Substitutions in a minibinder against the ribonuclease P protein component

The surface that the binder covers on the ribonuclease P protein component from Nitrosomonadales spans helices, strands and loops, and mixes lysines and arginines with several phenylalanines. The binder is a helical miniprotein of 85 residues. All structures here are models, and every effect on binding is computed rather than measured.

Target sequence: MTGYGFPGRYKLKKTDEFSSVFSFRRRIFGNRLAMYYKPNSLGHPRLGIVVSKKTVRRAVARNYMRRVLREWFRLNREKLGGLDVVVRAQKAFVRAEFHQVQEELLQFLNRLQQEFARAQEKQALEKTDGARADLAD

Starting binder: NEEEDEKLSEEEIEAMAKELFKLFMEYFQKKYGKKHGKNFNEEFGFKIFDDDDLSDFLDLLDKAENKKDFKKVYDYIEKLFKELQ

Predicted structure:
Amino acid sequence: MTGYGFPGRYKLKKTDEFSSVFSFRRRIFGNRLAMYYKPNSLGHPRLGIVVSKKTVRRAVARNYMRRVLREWFRLNREKLGGLDVVVRAQKAFVRAEFHQVQEELLQFLNRLQQEFARAQEKQALEKTDGARADLAD
Amino acid sequence: NEEEDEKLSEEEIEAMAKELFKLFMEYFQKKYGKKHGKNFNEEFGFKIFDDDDLSDFLDLLDKAENKKDFKKVYDYIEKLFKELQ
């Protein structure tokens, strides 16, 4: 049962990874959603989702919202390039609002594609920095 | 009468946000770390990111544009530490 969404390589797992994206301060605010993003050097995107209990009290509603966002990511993953992306819910949405949420996500996607192009060019220029990354993944 | 007494560059704002996130993550490590030991960074994933303290922190941080705002964020985190005691 892979109903939990997406493969682990495509998700932000560590608190450091989330904080890195949030503190980068690149953000797009929509009506229902906010999106934070940061270039990575992985060659593929990663997704994090934030839906606080204060914003959406019922777990069933939070799970619905996460499912909508994970499915959007799955379907658009190849367009997201090397970006770490966090989607944060600013307010609850229900199935009647699905179309409007998809319109917000489409607008976010268009903006992220511009930033991906810039991130790739910048990363290529900085490749000589030689990160001392422990290659134990 | 506004926040013009100290103008912050975008680089200064990012640096202050990073510093405050490190401090907030120390709070989270204390809040959740006892339960999950040394693998806190990897074991809390998206569960932690439903946390209301994180949500409140993000609301404050996203609005911060001057030193006064960042001081409010800092004071909020210190309050959270006190509540753990």
């Amino acid at each position: 049962m892979t109903g939990y969404g997406f493969p682990g390589r495509y998700k932000l797992k560590k608190t450091d990874e989330f904080s890195s994206v949030f503190s980068f301060r690149r953000r797009i605010f929509g009506n229902r959603l906010a999106m934070y993003y940061k270039p990575n050097s992985l060659g593929h995107p990663r997704l994090g989702i934030v839906v606080s209990k204060k914003t959406v009290r019922r777990a069933v509603a939070r799970n619905y919202m996460r499912r909508v966002l994970r499915e959007w990511f799955r379907l658009n993953r190849e367009k997201l390039g090397g970006l770490d992306v966090v989607v944060r819910a600013q307010k609850a949405f229900v199935r009647a609002e699905f179309h409007q949420v998809q319109e917000e996500l489409l607008q976010f996607l268009n903006r992220l594609q511009q930033e991906f192009a810039r991130a790739q060019e910048k990363q290529a220029l900085e490749k000589t920095d030689g990160a001392r990354a422990d290659l134990a993944d | 009468n506004e926040e013009e007494d100290e103008k912050l560059s975008e680089e200064e704002i990012e640096a202050m946000a990073k510093e405050l996130f490190k401090l907030f993550m120390e709070y989270f490590q204390k809040k959740y770390g006892k339960k999950h030991g040394k693998n806190f960074n990897e074991e809390f994933g998206f569960k932690i990111f439903d946390d209301d303290d994180l949500s409140d922190f993000l609301d404050l941080l996203d609005k911060a544009e001057n030193k006064k705002d960042f001081k409010k964020v800092y004071d909020y985190i210190e309050k959270l530490f006190k509540e753990l005691q």

Initially, the binder's first helix lies against target residues from Thr15 to Arg25, and its second meets Lys13, Phe18 and Val50. An acidic loop and the third helix face the target's Arg27, Lys54, Arg66 and Arg88. Each trial alters the template, meaning the best design so far, and is compared with it.

1. F21L+D52E. The binder's Phe21, in the first helix, rests on the target's Ser19 and Phe22, while Asp52, in the third, hydrogen-bonds to the backbone of the target's Lys53 and Lys54. The result is a predicted loss, and the template stays. Leu21 shifts to Phe22 and Ser23, Glu52 touches Lys54 without those hydrogen bonds, and the binder's Ala17 leaves Ser23. Neither substitution can be singled out as the cause.

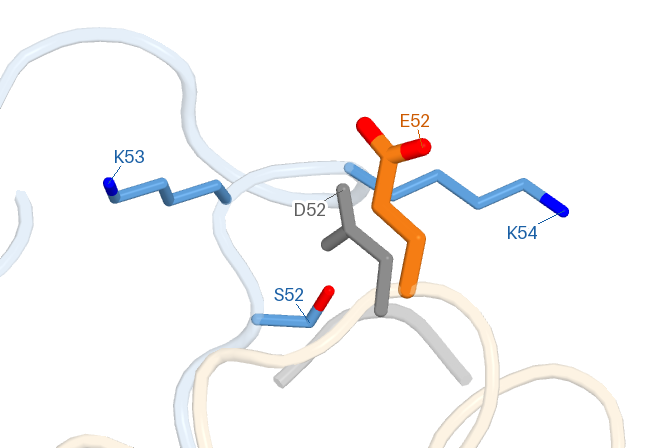
D52E beside target Ser52, Lys53 and Lys54, with the old side chain gray, the new one orange and target residues blue. Here and below, any dashes link polar atoms that lie close in one sampled model; the description keeps to bonds found in a majority of the models.

2. F49M+L58R. Phe49, in the binder's second helix, contacts the target's Phe18 and Val50, and Leu58, in the third, lies against the target's Phe22 and Arg88. A large predicted loss rules the pair out. Met49 retains only Phe18, and Arg58 trades Arg88 for Tyr36. A positive charge so near the target's arginines is a plausible cause, although it is not tested alone.

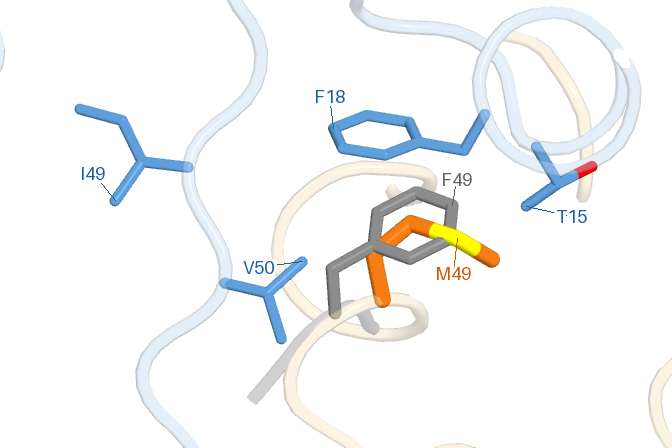
F49M with target Thr15, Phe18, Ile49 and Val50.

3. K18T+S55E. The binder's Lys18, in the first helix, touches the target's Ser23, and Ser55, in the third, hydrogen-bonds to the target's Arg88 through both side chain and backbone. This pair gives a predicted loss and is dropped. Thr18 only grazes Ser23, whereas Glu55 forms a salt bridge with Arg88 and hydrogen bonds to Ser52 and Thr55. These apparently favorable additions leave the loss largely unexplained.

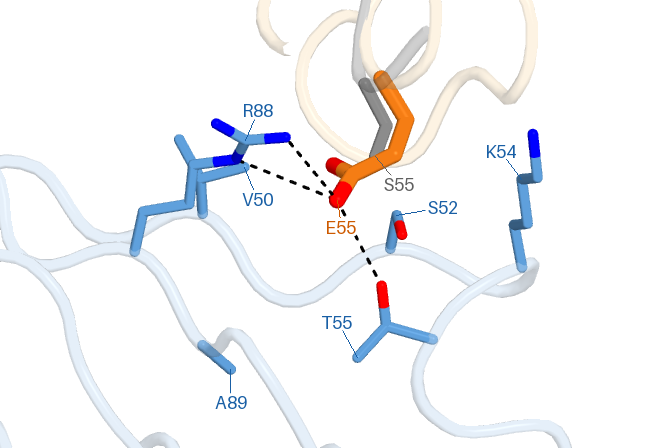
S55E among target Val50, Ser52, Lys54, Thr55, Arg88 and Ala89.

4. D51H+L58Q. The binder's loop residue Asp51 scarcely reaches the target's Ser52, while Leu58 sits against Phe22 and Arg88. Predicted binding is essentially unchanged, so the template stands. His51 finds no lasting partner, Gln58 keeps both of leucine's, and the binder's Phe49 and Asp50 pick up contacts. Position 58 thus seems to tolerate a neutral polar side chain.

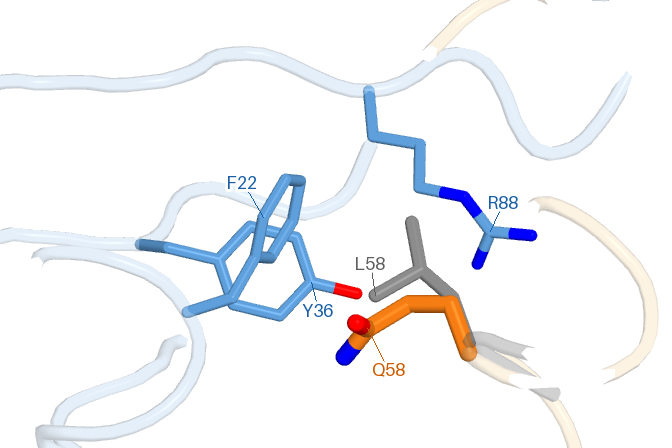
L58Q with target Phe22, Tyr36 and Arg88.

5. E14F+A64E. Glu14, in the binder's first helix, leans on the target's Phe24, and the backbone of Ala64, in the loop after the third helix, hydrogen-bonds to the target's Arg25. The predicted loss is large, and the variant is discarded. It cannot be placed on the target with confidence, so its contacts are unknown. Either larger side chain might crowd this edge of the site.

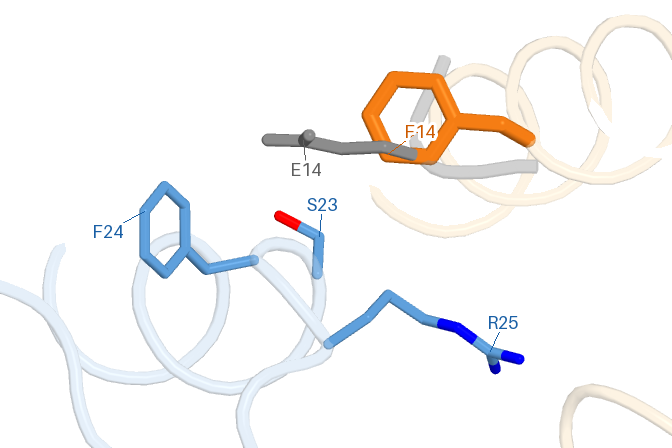
E14F near target Ser23, Phe24 and Arg25, with the variant laid onto the template's pose.

6. F49V+S55Q. In the template, Phe49 meets the target's Phe18 and Val50, and Ser55 bonds to Arg88. Neither a gain nor a loss is predicted, and the template is retained. Val49 preserves both nonpolar contacts, Gln55 keeps the bonds to Arg88 and adds Ser52, and the binder's Phe46 reaches Arg66. The aromatic ring at position 49 appears dispensable.

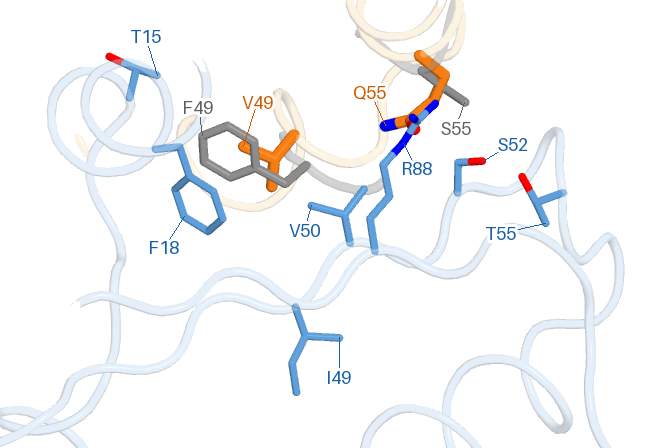
F49V+S55Q with target Thr15, Phe18, Ile49, Val50, Ser52, Thr55 and Arg88.

7. E14M+D52Y. The binder's Glu14 touches the target's Phe24, and Asp52 bonds to the backbone of Lys53 and Lys54. The variant is predicted to bind about as well as the template, which remains in place. Met14 extends to Arg25, while Tyr52 has no persistent target contact. Either the bonds from Asp52 matter little or the methionine offsets their removal.

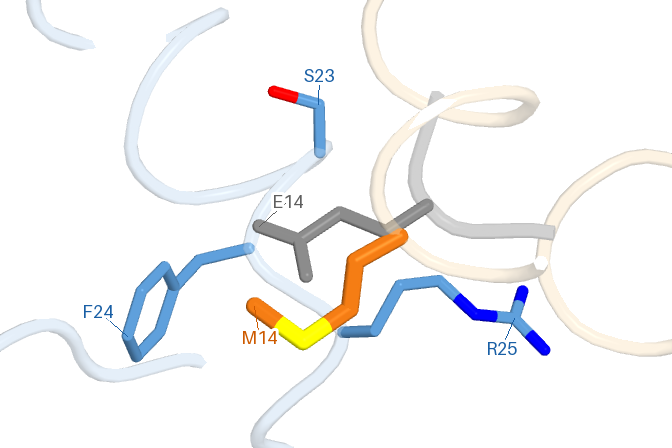
E14M beside target Ser23, Phe24 and Arg25.

8. A17R+S55G. Ala17, in the binder's first helix, sits against the target's Ser23, and the Ser55 hydroxyl bonds to Arg88. A predicted loss follows, and neither is kept. Arg17 bonds to the backbone of Phe22 but approaches the like-charged Arg27, and Gly55 holds Arg88 by its backbone alone. The backbone bonds from binder Leu61, Asp62 and Ala64 to Arg25 and Arg27 disappear. Charge repulsion and a glycine-loosened helix could both contribute.

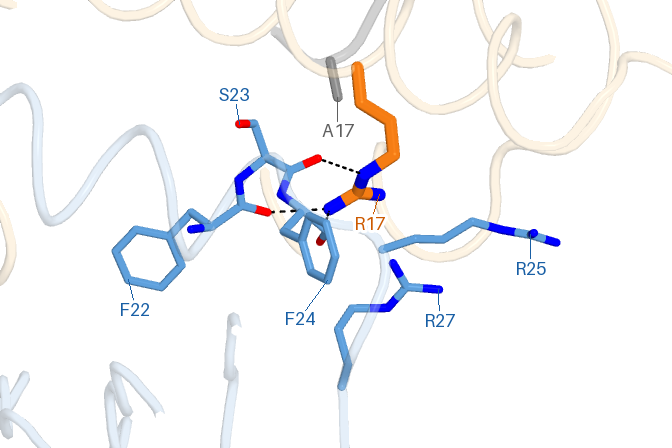
A17R with target Phe22, Ser23, Phe24, Arg25 and Arg27.

9. E14Q+S55D. The binder's Glu14 rests on the target's Phe24 without a hydrogen bond, and Ser55 offers Arg88 an uncharged partner. Together the substitutions yield a predicted gain and form the new template. Gln14 bonds to the backbone of Phe24, while Asp55 bonds to Ser52 and forms salt bridges with Lys54 and Arg88. An amide can donate a hydrogen bond where a carboxylate cannot, and a short acid may suit the basic patch, but their shares are unresolved.

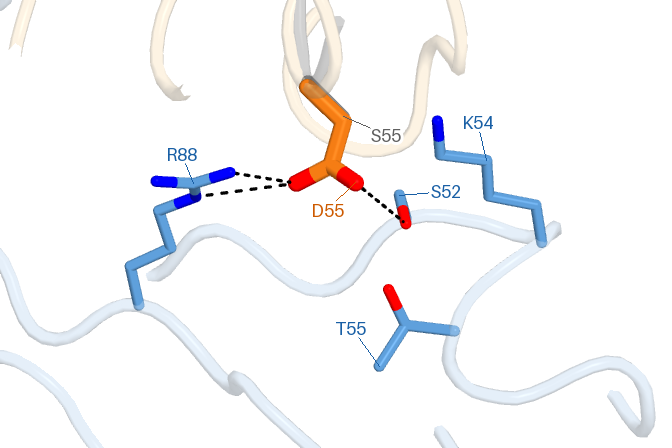
S55D among target Ser52, Lys54, Thr55 and Arg88.

10. F21L+F46N. The binder's Phe21 contacts the target's Ser19 and Phe22, and Phe46, in the second helix, lies on the target's Lys11, Leu12 and Phe18. This pair brings a predicted gain and is carried forward. Leu21 spans Ser19, Phe22 and Ser23, Asn46 makes no stable contact, and the binder's Phe49 leaves Val50. The contacts do not readily explain the gain. Since F21L also appears in the loss of trial 1, its value may depend on the accompanying substitutions.

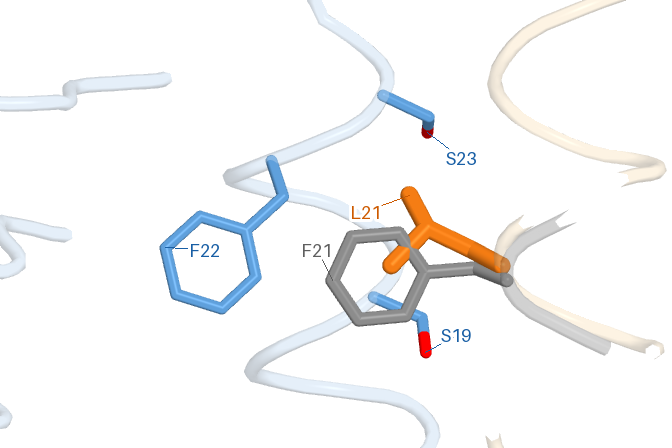
F21L against target Ser19, Phe22 and Ser23.

11. Q14E+D55H. The binder's Gln14 bonds to the target's Phe24 backbone, and Asp55 pairs with Ser52 and Arg88. Replacing them produces a predicted loss, so both stay. Glu14 lacks the backbone bond, and His55, despite reaching Val50 and Val51, exchanges the Arg88 salt bridge for a hydrogen bond. The binder's Phe49 also loses its backbone bond to Val51. Broader contact apparently fails to compensate for these polar interactions.

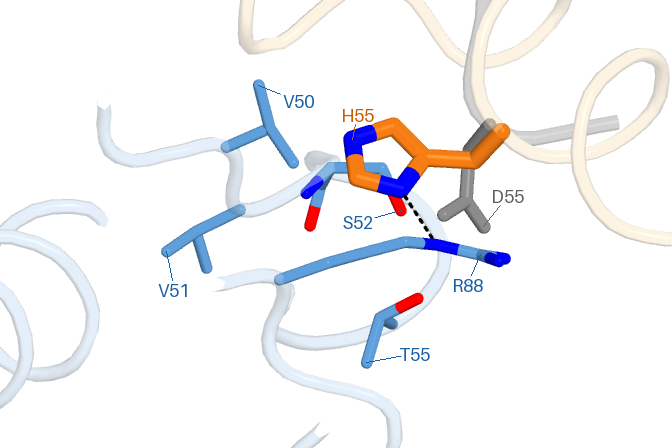
D55H with target Val50, Val51, Ser52, Thr55 and Arg88.

12. L21V+E42I. The binder's Leu21 covers the target's Ser19, Phe22 and Ser23, and Glu42, in the second helix, touches the target's Lys14. The template is kept, as the pair shows a predicted loss. Val21 has the same partners as leucine, Ile42 moves to Lys13 and Phe18, and the binder's Asn41 loses its hydrogen bonds to Thr15. A displaced second helix or the poorer helix propensity of β-branched residues may be responsible.

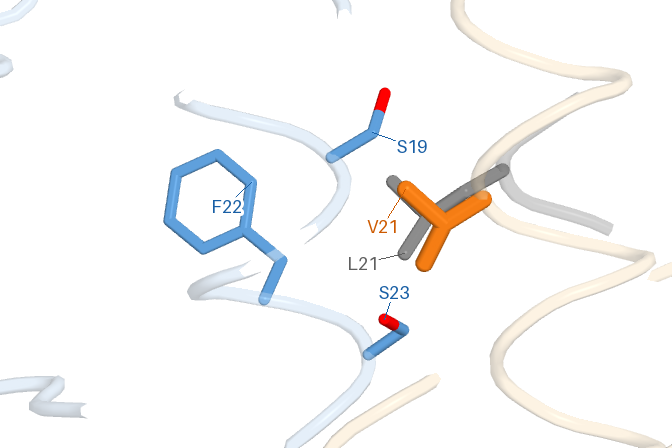
L21V against target Ser19, Phe22 and Ser23.

13. D55E+L61G. In the binder's third helix, Asp55 engages the target's Ser52 and Arg88, and the Leu61 backbone bonds to Arg25. Here the predicted loss is large, and the template is unchanged. Glu55 keeps the salt bridge but not the backbone bond to Arg88, and Gly61 only brushes Arg25 and Arg27. The salt bridge from binder Glu10 to target Arg26 also breaks. Glycine may loosen the helix, although Glu55 accompanies a loss in trial 3 too.

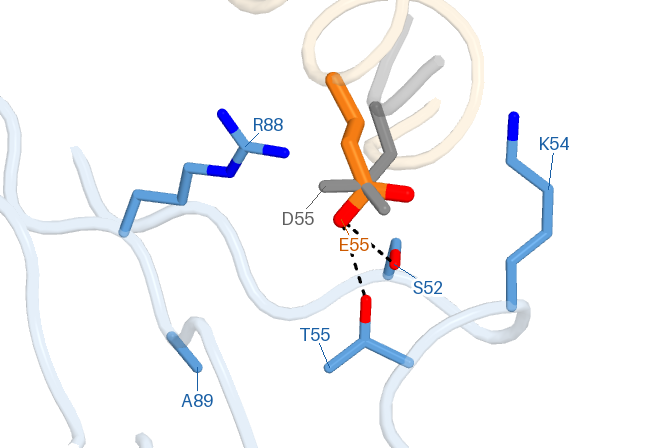
D55E with target Ser52, Lys54, Thr55, Arg88 and Ala89.

14. L21E+E42K. The binder's Leu21 lies over the target's Ser19, Phe22 and Ser23, with Glu42 against Lys14. These charge changes cause a large predicted loss and are set aside. Glu21 bonds to Ser19 but abandons Phe22, Lys42 has no regular partner, and the binder's Asn41 loses its backbone bond to Thr15. A carboxylate probably suits the aromatic neighbor poorly, and Lys14 may repel the new lysine.

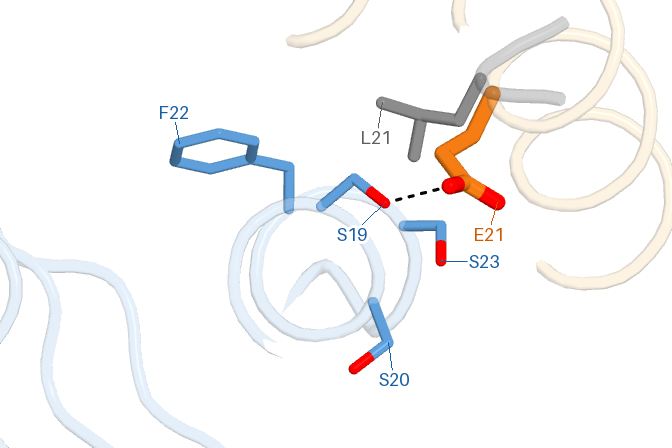
L21E near target Ser19, Ser20, Phe22 and Ser23.

15. I13Q+F49D. Ile13, in the binder's first helix, touches the target's Arg25, while Phe49 now contacts the target's Phe18 and Ile49 and shares a backbone bond with Val51. The outcome is a predicted gain, and the variant becomes the template. Gln13 hydrogen-bonds to Arg25, and Asp49 keeps the Val51 bond while exchanging nonpolar contacts for a salt bridge with Arg66. Each offers an arginine a polar partner, which plausibly helps, though neither is tested separately.

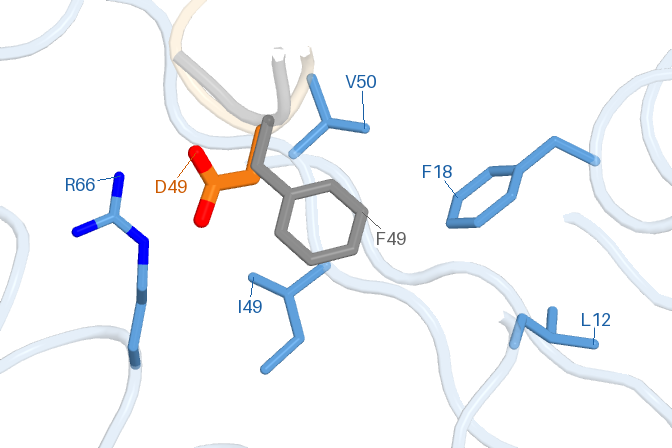
F49D with target Leu12, Phe18, Ile49, Val50 and Arg66.

16. A17S+N41D. The binder's Ala17 touches the target's Ser23, and Asn41, in the second helix, hydrogen-bonds to the target's Thr15. No appreciable change is predicted, and the template holds. Ser17 adds a hydrogen bond to Arg25, and Asp41 bonds to both the side chain and backbone of Thr15. The extra bonds may merely replace ones otherwise made with water.

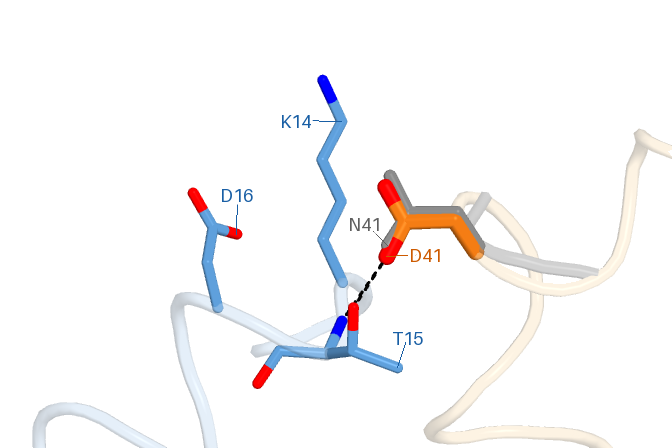
N41D beside target Lys14, Thr15 and Asp16.

17. A17S+Y74K. The binder's Ala17 again rests on the target's Ser23, whereas Tyr74, in the fourth helix, has no sustained target contact. Predicted binding stays level, and neither substitution is adopted. Ser17 again bonds to Arg25, and Lys74 remains free of the target. Together with trial 16, this suggests that serine and alanine serve about equally at position 17.

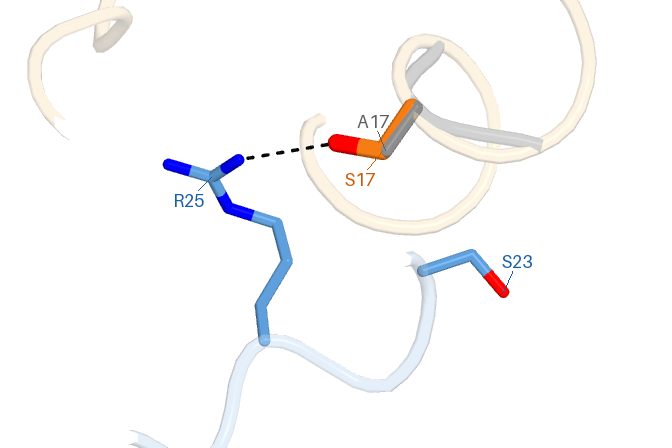
A17S with target Ser23 and Arg25.

The best design is the template from trial 15, carrying I13Q+E14Q+F21L+F46N+F49D+S55D. It shows a large predicted gain over the starting binder, and its interface is modelled with confidence.

Final binder: NEEEDEKLSEEEQQAMAKELLKLFMEYFQKKYGKKHGKNFNEEFGNKIDDDDDLDDFLDLLDKAENKKDFKKVYDYIEKLFKELQ

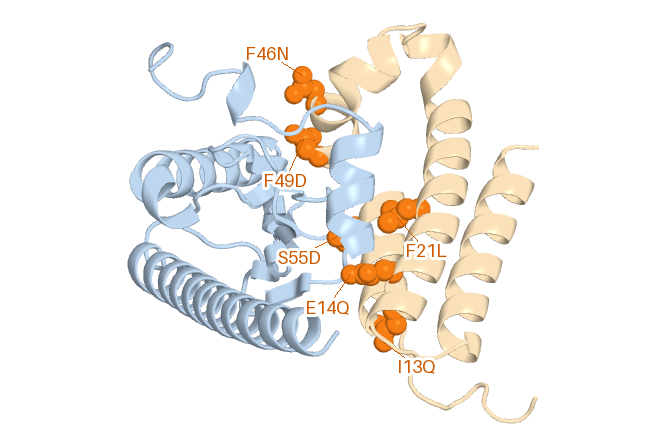
The final complex, with the target pale blue, the binder pale orange and side chains that differ from the start as orange spheres.

The predictions favor a binder that meets this target's basic residues with acids and amides. Aspartates at binder positions 49 and 55 pair with the target's Arg66 and Arg88, and glutamines at 13 and 14 bond to Arg25 and the Phe24 backbone. Around them, the binder's Glu10, Asp50, Asp56, Asp59 and Asp62 form salt bridges with the target's Arg26, Arg62, Lys54, Arg88 and Arg27, although these binder positions are never varied. The target's Phe22 favors uncharged neighbors, such as leucine at binder position 21 and leucine or glutamine at 58. Position 17 suits a small residue, and the binder's Phe46 and Phe49 can be given up.

Because substitutions come in pairs, the warnings are tentative. The predictions disfavor added positive charge at binder positions 17, 42 and 58, glutamate at 21 or 55, glycine in the third helix, and the combination of phenylalanine at 14 with glutamate at 64. They generally favor preserving the hydrogen bonds from binder Asn41 to target Thr15, and from the backbone of binder residues 61, 62 and 64 to target Arg25 and Arg27.